The target was the ATP synthase epsilon chain from Eubacteriales.

Target sequence: MATFHLKIIAYDKIFYDDEAVSIVLPAVDGEIQIMANHEEYVIALKEGEVRITTPDGKMIPAVCGSGFVEVSSDNQVEVLVDTIERPEEIDVRRAREAKERVEERMRQHQSKMEYHRNAASLARAMARLKEANKYRH

Starting antibody Fv, with the heavy (HC) and light (LC) chains each numbered sequentially: VH: QVQLVQSGGGVVQPGRSLKLSCLASGYNFNAHLMNWVKQRPGRGLEWIGRILPRDGEIHYNQDFKDRFTISRDKSKNTLYLQMNSLRPEDTAVYYCARQKLFTLYDWGQGTLVTVSS VL: DIQMTQSPSTLSASVGDRVTITCKASENIIDRLSWYQQKPGKAPKLLIYGTSNLQTGVPSRFSGSGSGTDFTLTISSLQPDDFATYYCGQDSFRSSTFGQGTKVEVK

Here is the predicted structure of the unmutated complex.
Amino acid sequence: MATFHLKIIAYDKIFYDDEAVSIVLPAVDGEIQIMANHEEYVIALKEGEVRITTPDGKMIPAVCGSGFVEVSSDNQVEVLVDTIERPEEIDVRRAREAKERVEERMRQHQSKMEYHRNAASLARAMARLKEANKYRH
Amino acid sequence: QVQLVQSGGGVVQPGRSLKLSCLASGYNFNAHLMNWVKQRPGRGLEWIGRILPRDGEIHYNQDFKDRFTISRDKSKNTLYLQMNSLRPEDTAVYYCARQKLFTLYDWGQGTLVTVSS
Amino acid sequence: DIQMTQSPSTLSASVGDRVTITCKASENIIDRLSWYQQKPGKAPKLLIYGTSNLQTGVPSRFSGSGSGTDFTLTISSLQPDDFATYYCGQDSFRSSTFGQGTKVEVK
Repeated sequence: MATFHLKIIAYDKIFYDDEAVSIVLPAVDGEIQIMANHEEYVIALKEGEVRITTPDGKMIPAVCGSGFVEVSSDNQVEVLVDTIERPEEIDVRRAREAKERVEERMRQHQSKMEYHRNAASLARAMARLKEANKYRH
Repeated sequence: QVQLVQSGGGVVQPGRSLKLSCLASGYNFNAHLMNWVKQRPGRGLEWIGRILPRDGEIHYNQDFKDRFTISRDKSKNTLYLQMNSLRPEDTAVYYCARQKLFTLYDWGQGTLVTVSS
Repeated sequence: DIQMTQSPSTLSASVGDRVTITCKASENIIDRLSWYQQKPGKAPKLLIYGTSNLQTGVPSRFSGSGSGTDFTLTISSLQPDDFATYYCGQDSFRSSTFGQGTKVEVK
């Protein structure tokens, strides 16, 4: 299958910089699929799912924020988005943010009832972090 | 050959409005990001904002968002900058530019706007 | 917003000199740095994109280097046509910003 060079940049990191067979992106008016092509264009992206198909047939899933994609006549595709994360990274981040919110409530001020509720919430957040970390590899 | 031909400048009094035009040719206007850039006399370049003409997605420099509006006419291959409530510090040359390879690749010739009483 | 700081603001040089202009970004921009040349009364002209790629028609005496936050434009042997003002610029997804410019003038 024909390949193109795909570069995906989030705000301050390179997420992908290699050959690809296709990429599915969340355009503002629906999902689009980009494959090797000689046309030049730019498309605006919204938050949504990203799927990269590599030359060896593997699929890399991700979730991106807003941005745009530029397809060049030189068989290159460049994606610039505010954020991009693999699904497992999202689960870990969400669990950490939930833990931080509970810890902040516990530090400020709380009744006896609120303390028990927050402690249970923290235990759940910690369990989710432990579970998410099992699958990072 | 890509050409960006600008028009619509002039001398205006403070508090008035002005609409600048940038006529594009030599490429698919609807498929490339277009930008406006301000340059005050003897000063550097200041980005105003950008639009993707195909769908109208716009991003603004916060310093300009209140008074300046970017728009386009897809059928006329024309980019616009609407400037309202003009002040003396808006006296500048205004450039349109086509973005390619994440870069302001092609530039118009510039349009002088002078705001004075 | 990402702030771009150029130095020097003004540079006096002679034909044949090696000229170096630096640009510092307030945040990591990886390699998304462009250099522009502007002569009086003219629009800016793209010289270099992506830190080190010369635009078509730009003489090979121009080169760019750097990564992350620190970038350099070099003119290996200044020519009469190179007396101008130079700007660095970055283009993120939400915004673009420019350095304040470096004027290269005759010593």

None of these binders was made or tested; all structures and binding effects are predictions.

## Mutant 1

For HC F102->Y + LC R32->E, predicted binding was far lower than for the starting design, which remained the template. HC F102 had rested against target F68, E78 and L80, and LC R32 against target I9 and L80. The mutant could not be placed reliably on the target. Added polarity beside this largely hydrophobic patch may have been responsible, but the two mutations were not separated.

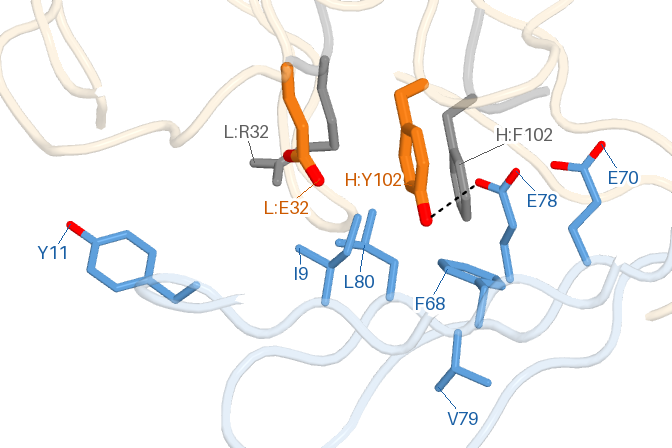
HC F102->Y + LC R32->E near target I9, F68 and L80, with old side chains in gray, new ones in orange and target residues in blue. Here and below, any dashes link polar atoms that lie close in one sampled model; some don't hold up in repeat predictions, and the text doesn't count them.

## Mutant 2

When HC H32->K + HC L52->I was applied, binding was predicted to strengthen. The lysine only grazed target E40, where the histidine had packed, and the isoleucine kept target V42 and A44 but not I43. The backbone hydrogen bond with target V42 moved from HC A31 to HC N30, and HC D55 gained one to the backbone of target A44. The benefit may thus have come from a resettling of both loops. This mutant became the template.

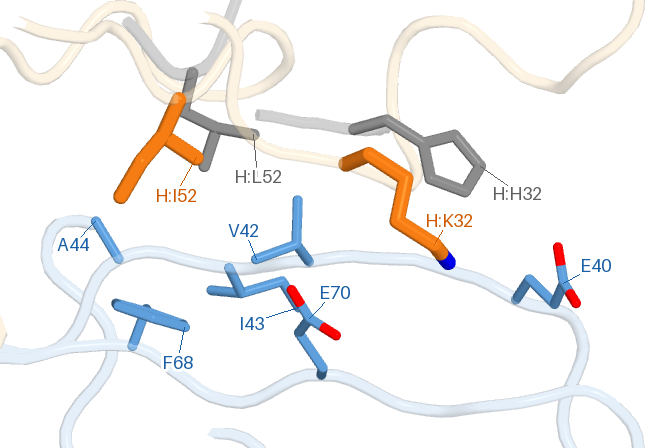
HC H32->K + HC L52->I beside target E40, V42, A44 and E70.

## Mutant 3

HC D55->W left the antibody a weaker predicted binder, and the template was kept. Tryptophan lay against target V28 and D29 and removed a close pairing of negative charges with the latter. However, the hydrogen bonds to the backbones of target A44 and V42 were lost, as was the contact of HC R54 with target I43. These losses apparently outweighed any relief from repulsion.

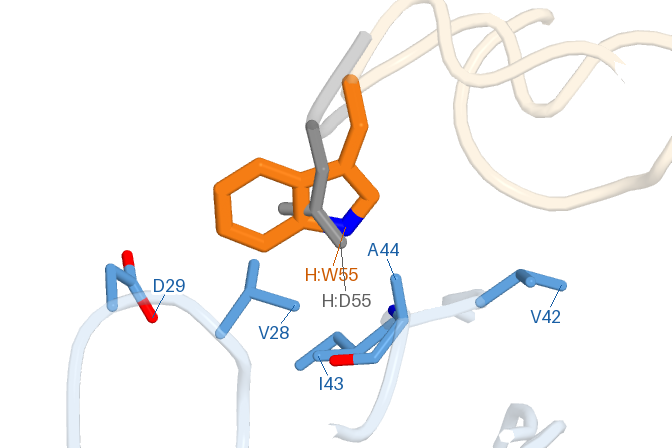
HC D55->W beside target V28, D29 and A44.

## Mutant 4

With LC I30->A + LC S92->I, modelled binding deteriorated, and neither mutation was retained. Alanine, probably too short, lost the hold that LC I30 had on target D12 and K13. LC I92 packed more closely on target Y11 than serine had, but the heavy chain lost its hydrogen bonds to target V42 and A44.

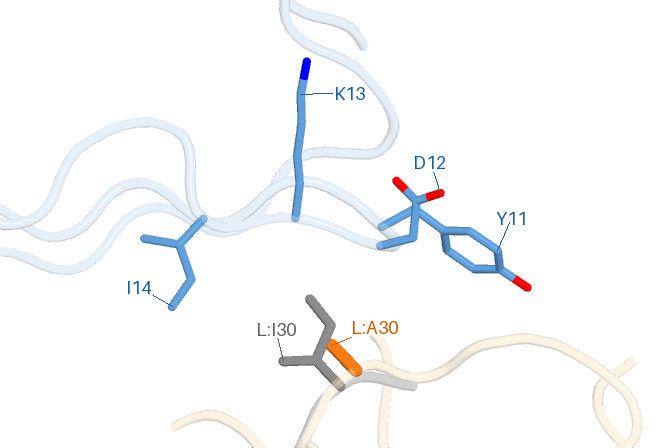
LC I30->A beside target D12, K13 and I14.

## Mutant 5

For LC I30->L, predicted binding was higher, and the mutant became the template. Leucine touched target D12 and K13 just as isoleucine had, while HC D55 stopped packing against target A44. The contacts did not explain the gain, although the different branching of leucine may have suited this target loop.

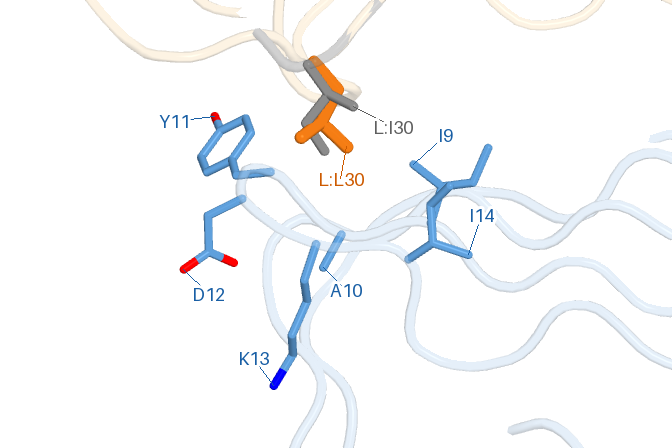
LC I30->L beside target Y11, D12 and K13.

## Mutant 6

When HC D55->Y + HC L101->F was introduced, binding was predicted to weaken, so the template stood. HC Y55 covered target V28, I43 and A44 but gave up the hydrogen bond to A44, as tryptophan had. HC F101 kept the backbone hydrogen bond to target E70, but its ring lay toward target S72 and Q76, away from L80. New salt bridges from HC K32 to target E40 and E70 evidently did not compensate.

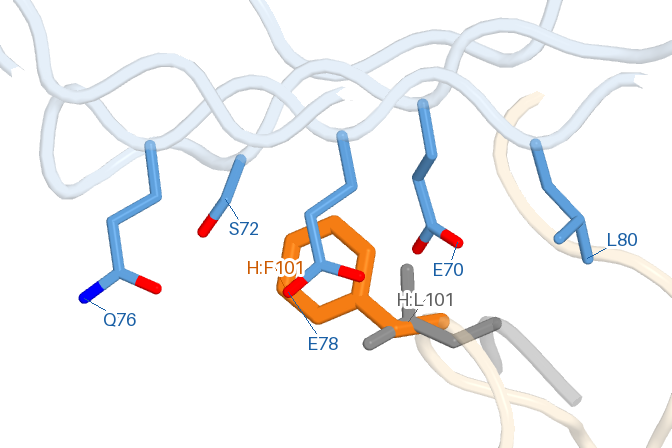
HC L101->F among target E70, S72, Q76, E78 and L80.

## Mutant 7

LC S92->L + LC R94->Y gave a weaker predicted binder and was set aside. LC L92 still touched target Y11 but lacked the backbone hydrogen bond to it. LC Y94 exchanged a salt bridge with target D82 for packing and a hydrogen bond at target G67. The charge pair may have been worth more, though the bond from HC D55 to target A44 also disappeared.

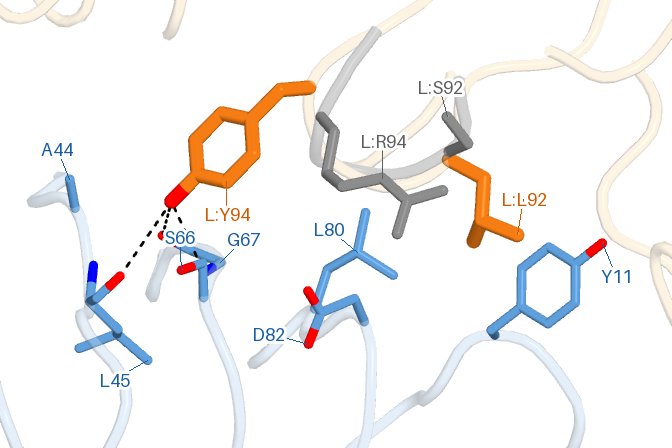
LC S92->L + LC R94->Y near target Y11, G67 and D82.

## Mutant 8

With HC L101->F + LC D91->N, modelled binding held about steady, and the template was unchanged. The phenylalanine again reached target S72 in place of L80, and LC position 91 made no lasting contact before or after. The heavy chain gained salt bridges while the light chain lost contacts at target I9, A10 and Y11, changes that may have cancelled.

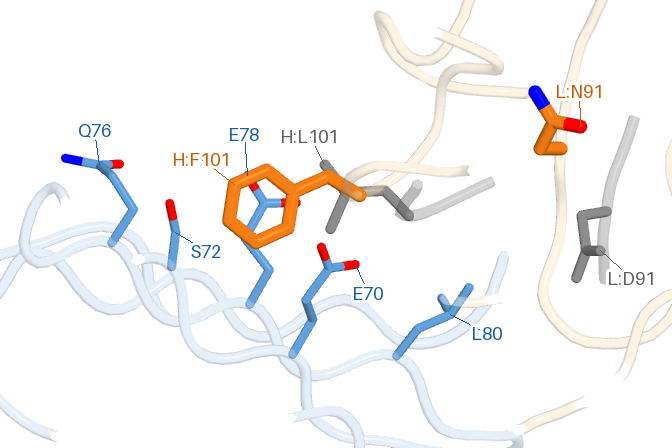
HC L101->F + LC D91->N, shown with target E70, S72, E78 and L80.

## Mutant 9

For HC K32->R + LC N28->F, predicted binding was about level, and neither mutation was adopted. Arginine, like lysine, only brushed the surface around target V42 and E70. LC F28 settled against target D12, whereas asparagine had grazed target Y11. Neither this packing nor new heavy-chain contacts with target E40 and L80 brought an evident net benefit.

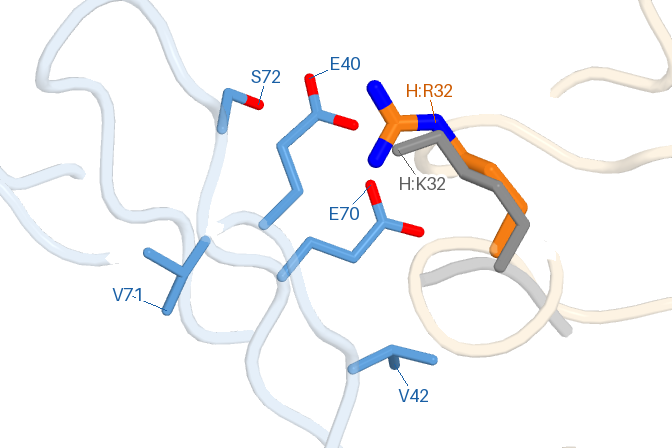
HC K32->R near target E40, V42 and E70.

## Mutant 10

When HC I52->L + HC R54->N was applied, binding was predicted to weaken greatly, and the template was kept. HC L52 held target V42 but left I43 and A44 for F68. HC N54 lost the packing that the long arginine had made on target Y41 and I43. With the hydrogen bond to target A44 also gone, a loosened grip on this strand was the likely cause.

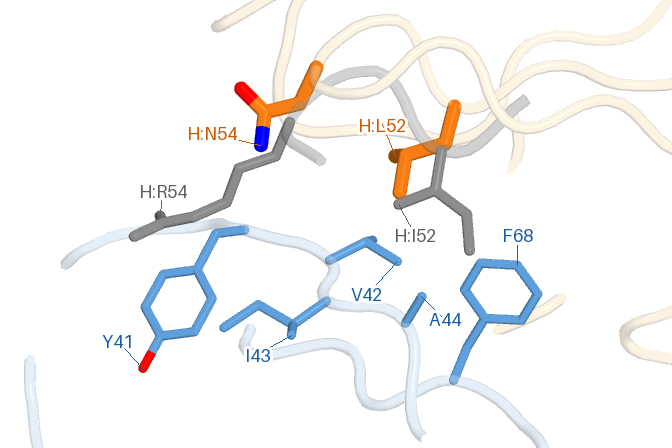
HC I52->L + HC R54->N beside target Y41, V42, I43, A44 and F68.

## Mutant 11

HC N30->S + LC F93->R left the antibody a weaker binder in the model and was not carried forward. HC S30 lacked the backbone hydrogen bond with target V42. LC R93 kept target L80 and V81 and formed a salt bridge with D82, but lost the ring's contacts with target I9 and A10. The added charge pair seemed insufficient to offset the losses at the two sites.

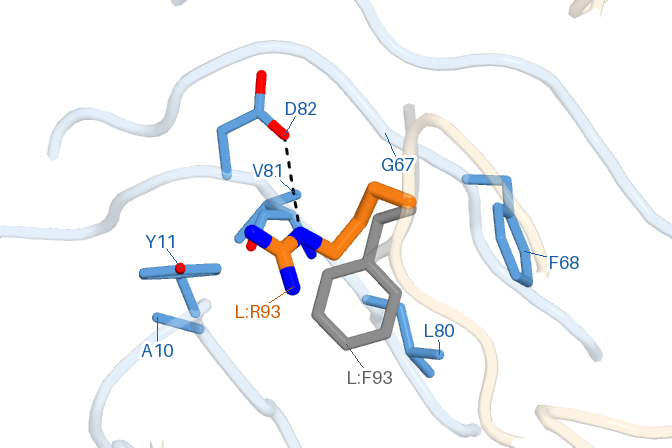
LC F93->R beside target A10, L80, V81 and D82.

## Mutant 12

With HC R54->I + LC S92->V, computed binding deteriorated sharply, leaving the template in place. HC I54 merely skimmed target V42 and no longer packed on Y41 and I43. LC V92 touched target Y11 without the backbone hydrogen bond. Both replacements of HC R54 had now accompanied large losses, suggesting that its reach mattered, although neither was made alone.

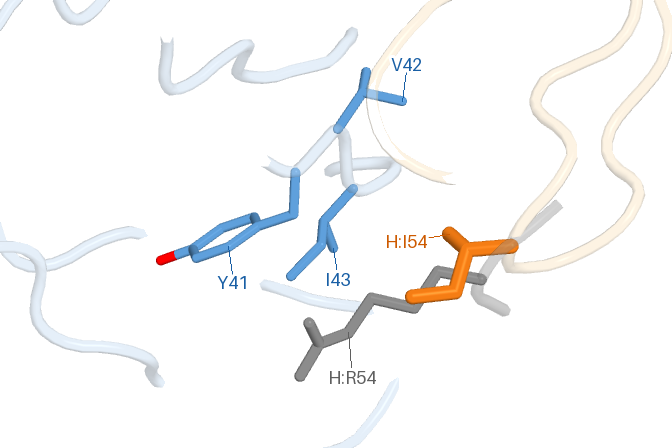
HC R54->I beside target Y41, V42 and I43.

## Mutant 13

For HC I52->P + LC F93->H, predicted binding was far lower, and the pair was discarded. HC P52 touched target F68 instead of V42, I43 and A44, and HC D55 and HC E57 also lost target A44. Proline, which constrains the backbone, may have distorted the loop. LC H93 hydrogen-bonded to target D82 but, like arginine, gave up target I9 and A10.

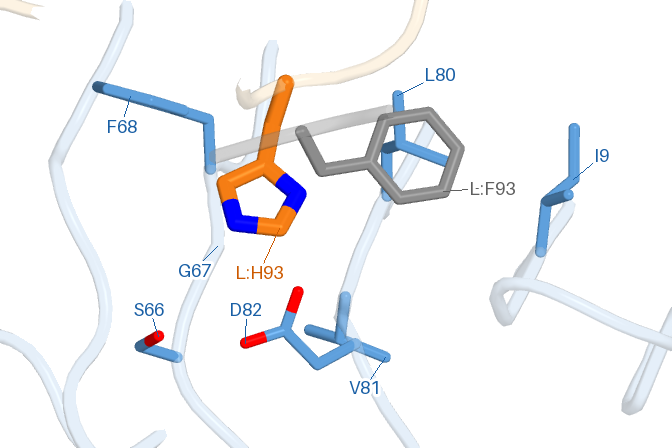
LC F93->H near target I9, G67, F68, L80 and D82.

## Mutant 14

When HC L101->F + HC F102->T was introduced, binding was predicted to strengthen, and the mutant became the template. HC F101 now lay across target I9, F68, E78, V79 and L80 while keeping its backbone hydrogen bond to E70. HC F102 had made no stable contact in the previous template, and threonine only grazed target L80. Since the same ring at HC 101 had pointed toward target S72 in mutants 6 and 8, a smaller neighbor probably let it enter the hydrophobic patch.

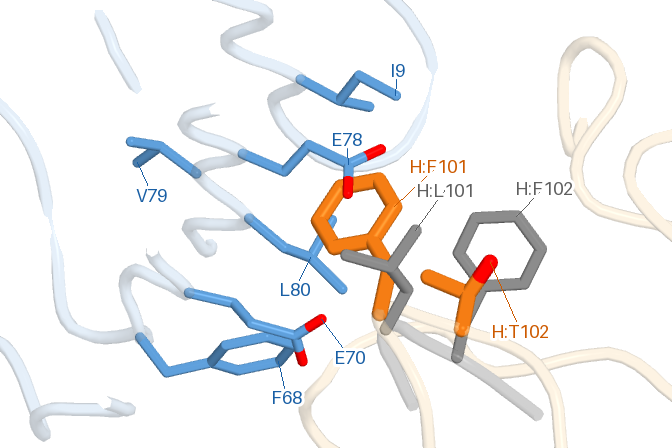
HC L101->F + HC F102->T among target I9, F68, E70, V79 and L80.

## Mutant 15

HC F101->Y made the antibody a weaker predicted binder, and phenylalanine was retained. Tyrosine kept the backbone hydrogen bond to target E70 and the contact with E78, but lost target I9, F68, V79 and L80. The cost of burying a hydroxyl on a nonpolar surface probably displaced the ring.

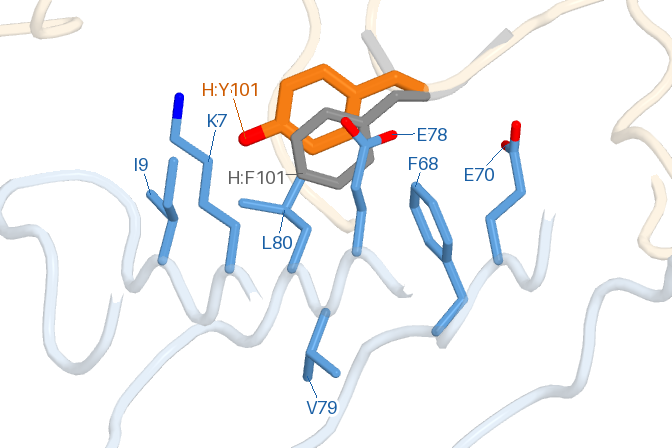
HC F101->Y near target I9, F68, E78 and L80.

## The final design

The best design was mutant 14, which carried HC H32->K + HC L52->I + HC L101->F + HC F102->T + LC I30->L. It was predicted to bind far better than the starting antibody, and its interface was modelled with confidence.

Final sequence: VH: QVQLVQSGGGVVQPGRSLKLSCLASGYNFNAKLMNWVKQRPGRGLEWIGRIIPRDGEIHYNQDFKDRFTISRDKSKNTLYLQMNSLRPEDTAVYYCARQKFTTLYDWGQGTLVTVSS VL: DIQMTQSPSTLSASVGDRVTITCKASENILDRLSWYQQKPGKAPKLLIYGTSNLQTGVPSRFSGSGSGTDFTLTISSLQPDDFATYYCGQDSFRSSTFGQGTKVEVK

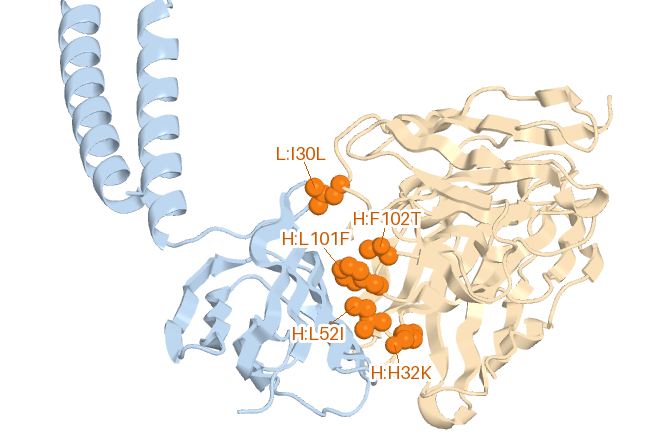
The final complex, with the target in pale blue, the binder in pale orange and side chains that differ from the start as orange spheres.

## What the predictions favored

On the sheet around target I9, F68 and L80, the predictions favored phenylalanine at HC 101 paired with the smaller threonine at HC 102. Along target Y41 to A44, they favored isoleucine at HC 52, a long arginine at HC 54, and hydrogen bonds to the target backbone from HC N30 and HC D55. HC K32 paired with target E70, although this salt bridge also appeared in many poorer mutants.

In the light chain, the preferred arrangement placed leucine at LC 30 against target D12 and K13, arginine at LC 32 against target I9, and a small serine at LC 92 beside target Y11. An aromatic LC F93 covered target L80, and a positive LC R94 met target D82. Most of these preferences were inferred from paired mutations; only HC 55, HC 101 and LC 30 were changed alone.

The predictions argued against adding hydroxyl-bearing rings or new charges at the hydrophobic patch, bulky aromatics at HC 55, proline at HC 52, and shorter side chains at HC 54 or LC 30. Extra packing or salt bridges generally did not rescue mutants that lost their hydrogen bonds to the backbone of target V42 or A44.